Side-chain edits in a nanobody against a bacterial cytoplasmic protein

The target is a bacterial cytoplasmic protein, or possibly one domain of it. Its site combines a strand and the following loop with neighbouring helices.

Target sequence: MSGHRDPGLDTLLDLDGQMLFVDPEGGHWVKFIVTRVPASPEKPHGLDYSLTLHGPSGERLVGFDNAHPVGRGRRGEPMDHRHRLQTVKPYAYEDAATLLADFWQAVDAVLKERGAL

Starting nanobody sequence: QVQLVESGGGLVQPGGSLRLSCAASGFTVSKLLMTWVRQAPGKGPEWIADIVGDFSRNRDDSTKGRFTISRDNAKNTLYLQMTSLKPEDTALYYCTAQILGEGPGLPTEIYRGPGTQVTVSS

Modelled complex:
């Protein structure tokens, strides 16, 4: 699967390993982990990714990752995992450009709620 | 070392347009998260828009639809196209760049130009 058929994939891969400040006061930052993997039913896009926003104490505020169960994930993780997270929702990957746009939109929504923008 | 130099500011009437430029040297603009920021006297900085790779976004609701960030990789230059200017847009406008970090665990370095003044007045 080539990156030419996944708009924005080259940019997403170039962000791998990066941490960037995302507010004027430098209190919030994002982290990107993105690698190519063999395409599979669990990962038909051929990617492992974790895109996260962190607050001043390092706490995770937003996370987009591809830990979805294959086919039969009607239940999430054990109840203990849900209590440690603010909210966990499924995400349907379309392409890298959409992933980045959705992540950036979620980042700014949280920053506005926190008065950081 | 990244150097950023803004230009294109000036005095303009309300309703007018300007295009600001930010010429970068020492790094290619396609490898940077770049941001346009404005600051009026007595106010905090406002992040207007940013761009990384092929992705741009507006960060400030008051300029959404009026200001557009873009980049020309061949000229190593960032732009802010401003239209429908209002007196409240009067500010010092500067660009910033964050070099995508390559070391473990450290924050990126943030570079800033000296800015270009935009004054919107009749």

Residues are numbered sequentially along each chain, without an antibody numbering scheme. All structures and binding effects here are computed estimates that experiments would have to confirm.

At the start, the binder's third variable loop, CDR3, lies against target strand residues Q18, L20 and F21, while its framework residue W47 covers target F21 through P24. From CDR2, binder F55 rests against the helices, and binder R57 and R59 form salt bridges with target D108.

In trial 1, the variant with L33W and T108V has far lower predicted affinity than the starting design, which is kept. In CDR1, binder W33 retains target L20 and also reaches V22, while binder V108 in CDR3 trades target L20 for M19. The bulky indole or the missing threonine hydroxyl could be responsible, but the pair cannot separate them.

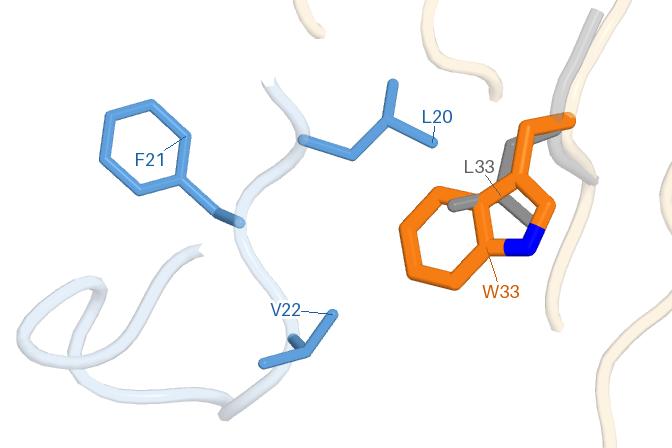
Binder edit L33W beside target L20, F21 and V22, with the old side chain gray, the new one orange and target residues blue. Here and below, any dashes link polar atoms that lie close in one sampled model; a bond that most other predictions lack is treated as absent in the text.

In trial 2, R59K and G101T in the binder are predicted to weaken binding, and both are dropped. Binder K59 keeps the salt bridge to target D108 but loses arginine's hydrogen bond to the target V22 backbone. Binder T101 loses glycine's backbone hydrogen bond to target Q18. Either loss may matter, even though the charge is preserved.

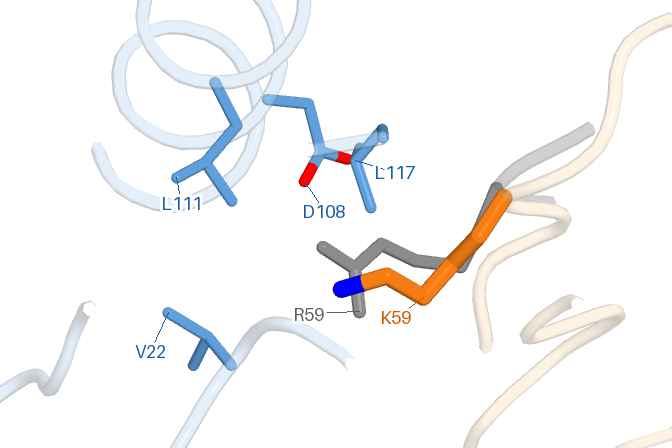
Binder edit R59K with target V22, D108, L111 and L117.

In trial 3, the R57Y, L100N and T108H variant, modelled in complex with the target, appears to bind more strongly and becomes the best design so far. Binder Y57 gives up a salt bridge to lie against target helix residues W104, Q105 and D108. Binder H108 spans target Q18 to L20 and hydrogen bonds to the M19 backbone, whereas binder N100 only grazes Q18. Binder D50 also gains a hydrogen bond to target W104. The new rings may outweigh the lost leucine packing, though no single edit can take the credit.

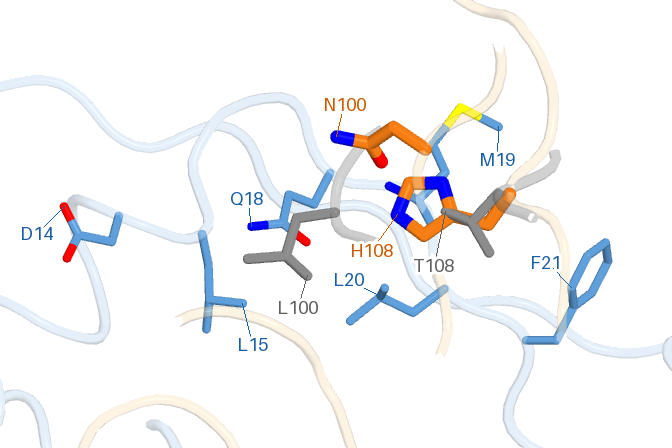
Binder edits T108H and L100N with target D14, L15 and Q18 through F21.

In trial 4, the variant with D50L and F55Y has much lower computed affinity than the best design so far and is set aside. Binder L50 still touches target W104 but cannot accept a hydrogen bond from its indole, as aspartate does. Binder Y55 exchanges target A101 for T11, and binder W47 loses target V22 and D23. Removing a polar partner and adding a hydroxyl near nonpolar residues are both plausible costs.

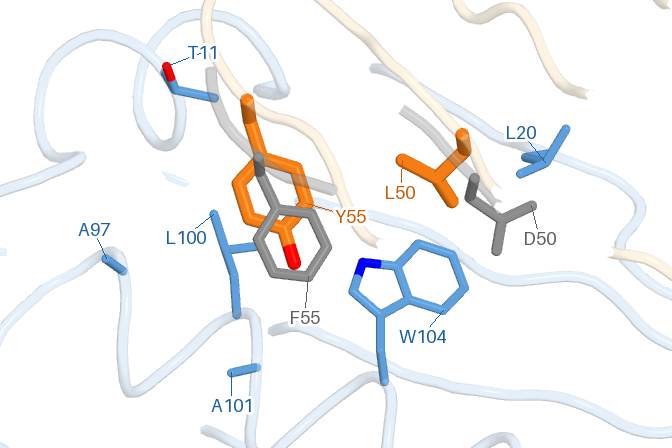
Binder edits F55Y and D50L with target T11, L100, A101 and W104.

In trial 5, I110T in the binder is predicted to leave binding about as it is, so isoleucine stays. The smaller threonine in CDR3 only brushes target F21, and binder H108 loses its packing along the target strand. These contacts seem to contribute little.

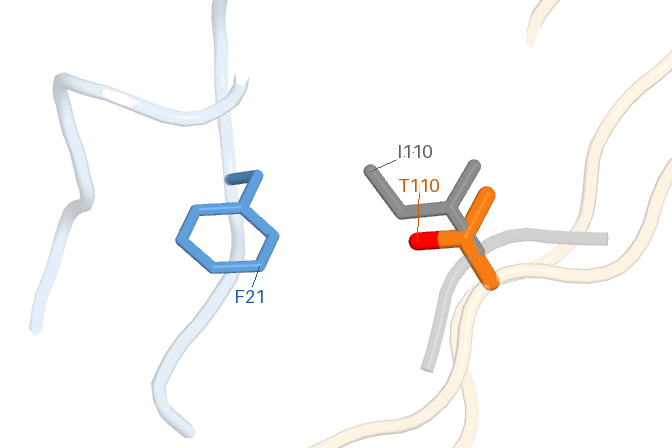
Binder edit I110T with target F21.

In trial 6, the modelled V52L, F55Y and Y57N variant looks like a far weaker binder and is not kept. It cannot be placed reliably on the target, so its contacts are unknown. Beforehand, binder V52 lies just within reach of target T11 and L15, while binder F55 and Y57 both press on target W104. Changing all three may disrupt the fit of CDR2 against the helices.

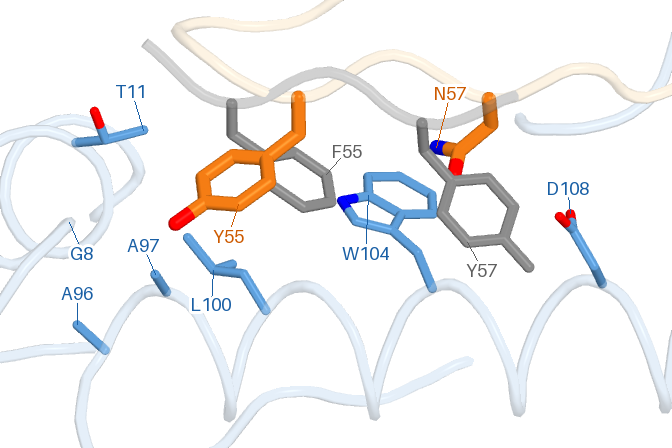
Binder edits F55Y and Y57N with target T11, L100, W104 and D108.

In trial 7, the variant with L32A and N100L has higher predicted affinity, and both edits carry forward. Restored binder L100 nestles against target L15, Q18 and L20, and binder G101 regains its backbone hydrogen bond to Q18, although binder K31 loses a salt bridge to target D14. Binder position 32 makes no lasting contact before or after. Leucine's fit to this largely nonpolar patch is the likelier explanation, but an indirect effect of alanine remains possible.

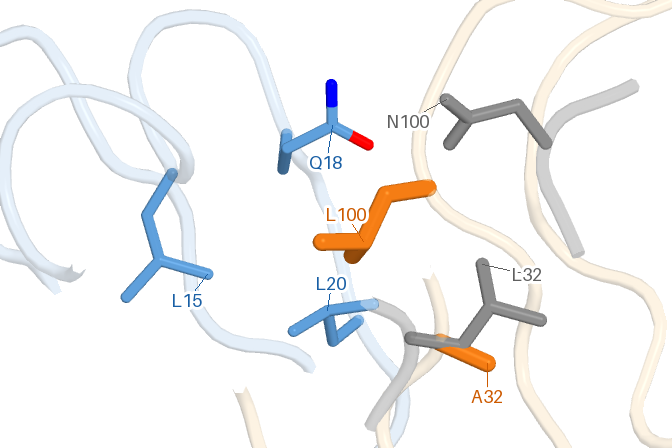
Binder edits N100L and L32A with target L15, Q18 and L20, the old binder laid onto the new pose.

In trial 8, G101Q in the binder is expected to strengthen binding, and it joins the best design so far. The backbone hydrogen bond to target Q18 persists, and target L15 now contacts binder V52 in place of binder L100. The glutamine side chain gains no contact that explains the result. It may help by making the loop less flexible than glycine does.

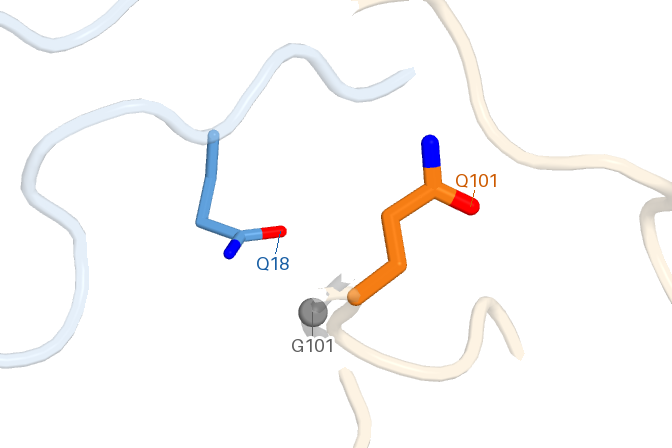
Binder edit G101Q with target Q18.

In trial 9, the F55Y and G105A variant seems much weaker in the modelled complex and is dropped. Binder Y55 keeps target L100 but loses A101 and W104, and hydrogen bonds from binder D50 to target W104 and binder D54 to target T11 disappear. Binder A105 loses only a faint touch on target M19. The losses cluster in CDR2, which suggests that the added hydroxyl fits poorly, without ruling out the alanine.

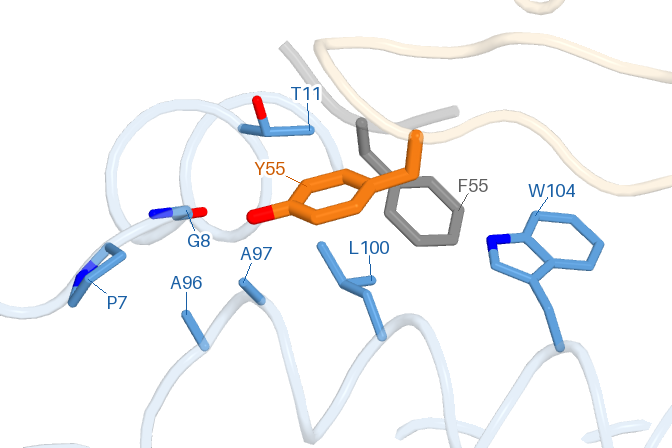
Binder edit F55Y with target G8, T11, A97, L100 and W104.

In trial 10, variant L33W has lower computed affinity than the best design so far, so leucine stays. Binder W33 keeps target L20 and adds W104, but binder L100 loses its hold on L20. A large side chain can gain a contact while crowding a neighbour, which may be what happens here.

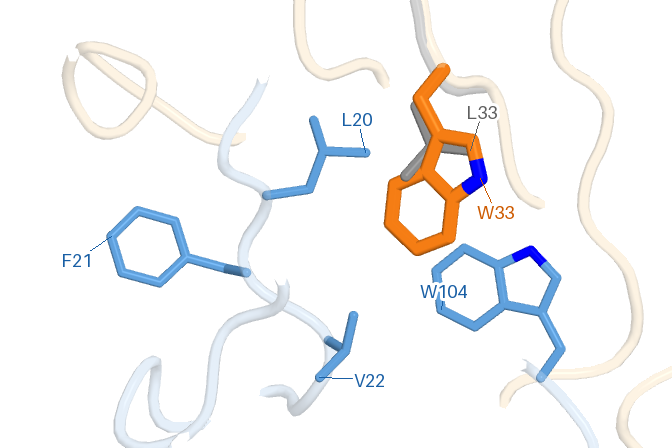
Binder edit L33W with target L20, F21, V22 and W104.

In trial 11, V52N and Q101N in the binder are predicted to weaken binding greatly, and neither is kept. Binder N101 preserves the backbone bond to target Q18, but polar N52 only skims target L15, where valine sits snugly. Binder D50 and D54 also lose their hydrogen bonds to target W104 and T11. The contacts point toward position 52, though it is not tested alone.

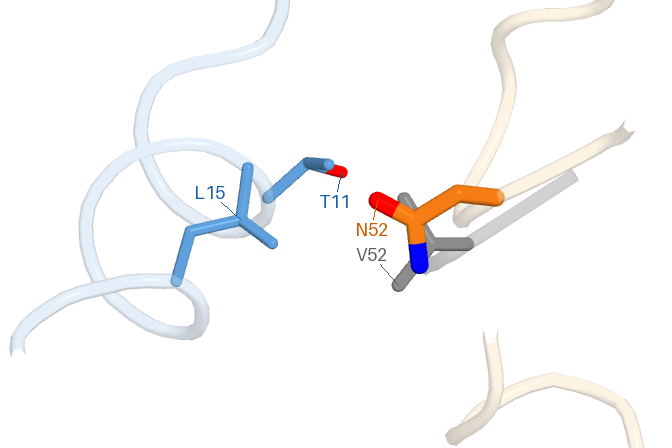
Binder edit V52N with target T11 and L15.

In trial 12, the D54I and R59K variant, modelled with the target, appears to bind more weakly and is set aside. Binder I54 touches target G8 and keeps its backbone bond to T11, but loses the side-chain bond. Binder K59 leaves target V22 and D108, making only a backbone hydrogen bond to K112. Both edits remove polar links, so they may share the cost.

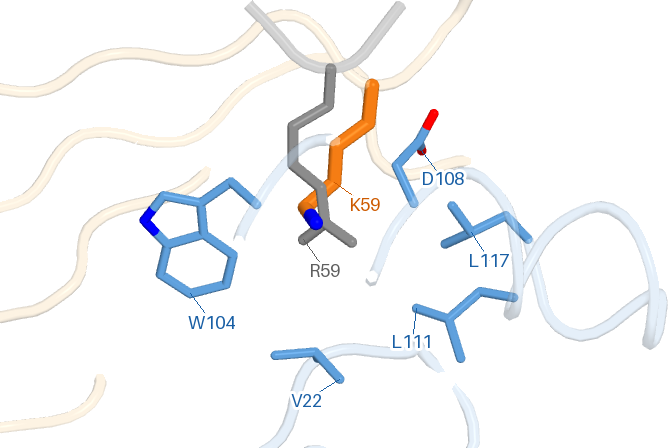
Binder edit R59K with target V22, W104, D108 and L117.

In trial 13, the variant with L33I, Y57F and R59I has far lower predicted affinity and is dropped. No dependable binding arrangement emerges from which to read contacts. The first two edits are chemically modest, while isoleucine at binder position 59 cannot reproduce arginine's bonds to target V22 and D108, making it the main suspect.

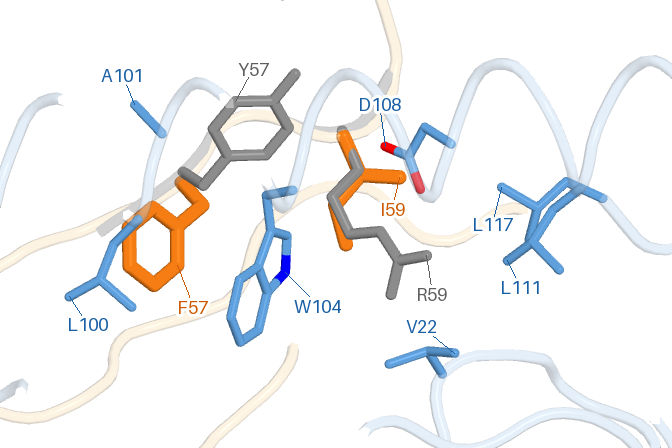
Binder edits R59I and Y57F with target V22, W104 and D108, the variant laid onto the earlier design's pose.

In trial 14, R59L in the binder is predicted to weaken binding sharply, so arginine stays. Binder L59 makes a backbone hydrogen bond to target K112 but loses both the V22 bond and the D108 salt bridge. The binder shifts, and its W47 and V52 come away from target F21 and L15. This single edit suggests that arginine's long, branched, charged group positions the wider interface by linking the target's loop and helix.

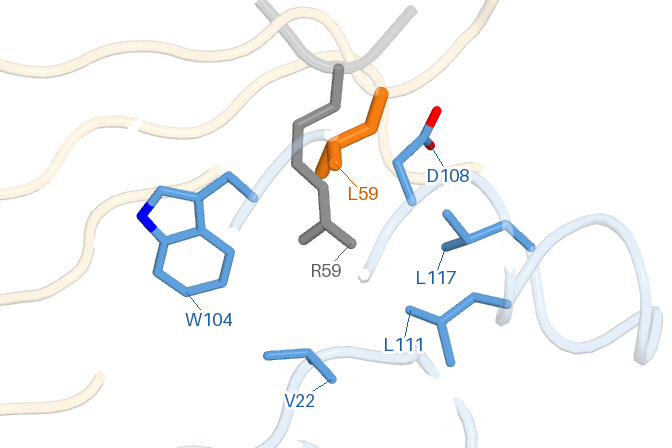
Binder edit R59L with target V22, W104, D108 and L111.

In trial 15, the modelled L33Q, R59M and L100S variant seems a much weaker binder and is not kept. Its placement is too uncertain to assign contacts. Methionine is long but uncharged, so it cannot form a salt bridge with target D108, and the other edits make polar two positions that cover target L20. Any of these could contribute.

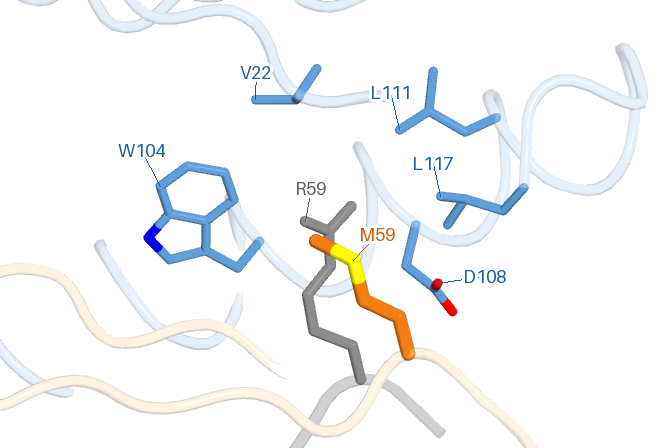
Binder edit R59M with target V22, D108, L111 and L117.

In trial 16, variant L106E has predicted affinity similar to the best design so far, which stands. Binder E106 gives up leucine's contacts with target M19, F21 and W29, and binder P107 leaves target L20 and F21. Meanwhile, binder H108 settles against target M19 and hydrogen bonds to its backbone. This part of CDR3 may have alternative ways to meet the strand.

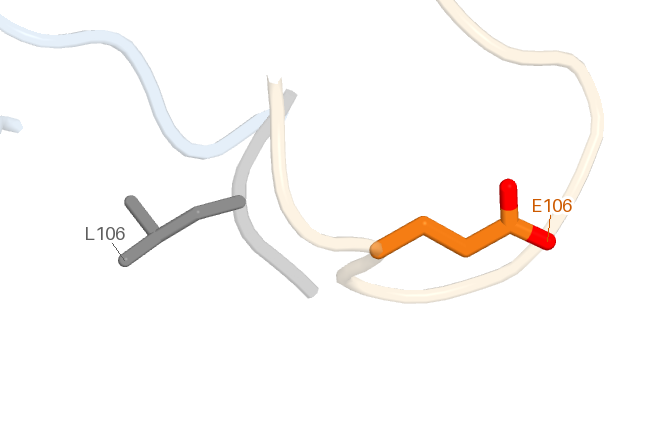
Binder edit L106E, with the old binder laid onto the new pose and no target residue near enough to draw.

The best design overall is the one from trial 8. It differs from the start by L32A, R57Y, G101Q and T108H, and it is predicted to bind far better, with a confidently modelled interface.

Final sequence: QVQLVESGGGLVQPGGSLRLSCAASGFTVSKALMTWVRQAPGKGPEWIADIVGDFSYNRDDSTKGRFTISRDNAKNTLYLQMTSLKPEDTALYYCTAQILQEGPGLPHEIYRGPGTQVTVSS

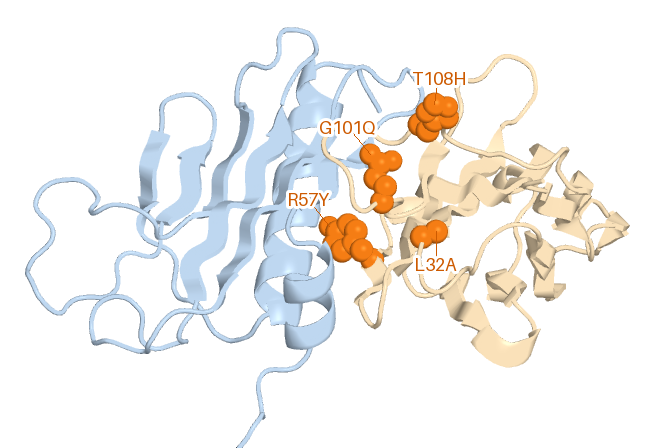
The whole final complex, with the target pale blue, the binder pale orange and side chains that differ from the start as orange spheres.

Against the target's helices, the predictions most clearly favor arginine at binder position 59, joining target D108 to the V22 backbone in the nearby loop. Every variant replacing it fares worse, including those with lysine. Evidence from combined edits also favors binder F55 and Y57 as aromatic cover for target W104, a small nonpolar V52 against target L15, and D50 and D54 as hydrogen-bond partners for target W104 and T11.

Along the strand, the predictions favor leucines at binder positions 33 and 100 around target L20, and glutamine over glycine at 101. Binder W47 and Q98 also contact this region but are never varied, while binder positions 106 and 110 tolerate the polar residues tried. The changes to avoid in the binder are loss of R59, tryptophan at 33 and, less certainly because they are never isolated, tyrosine at 55, asparagine at 52 and nonpolar replacements for D50 or D54.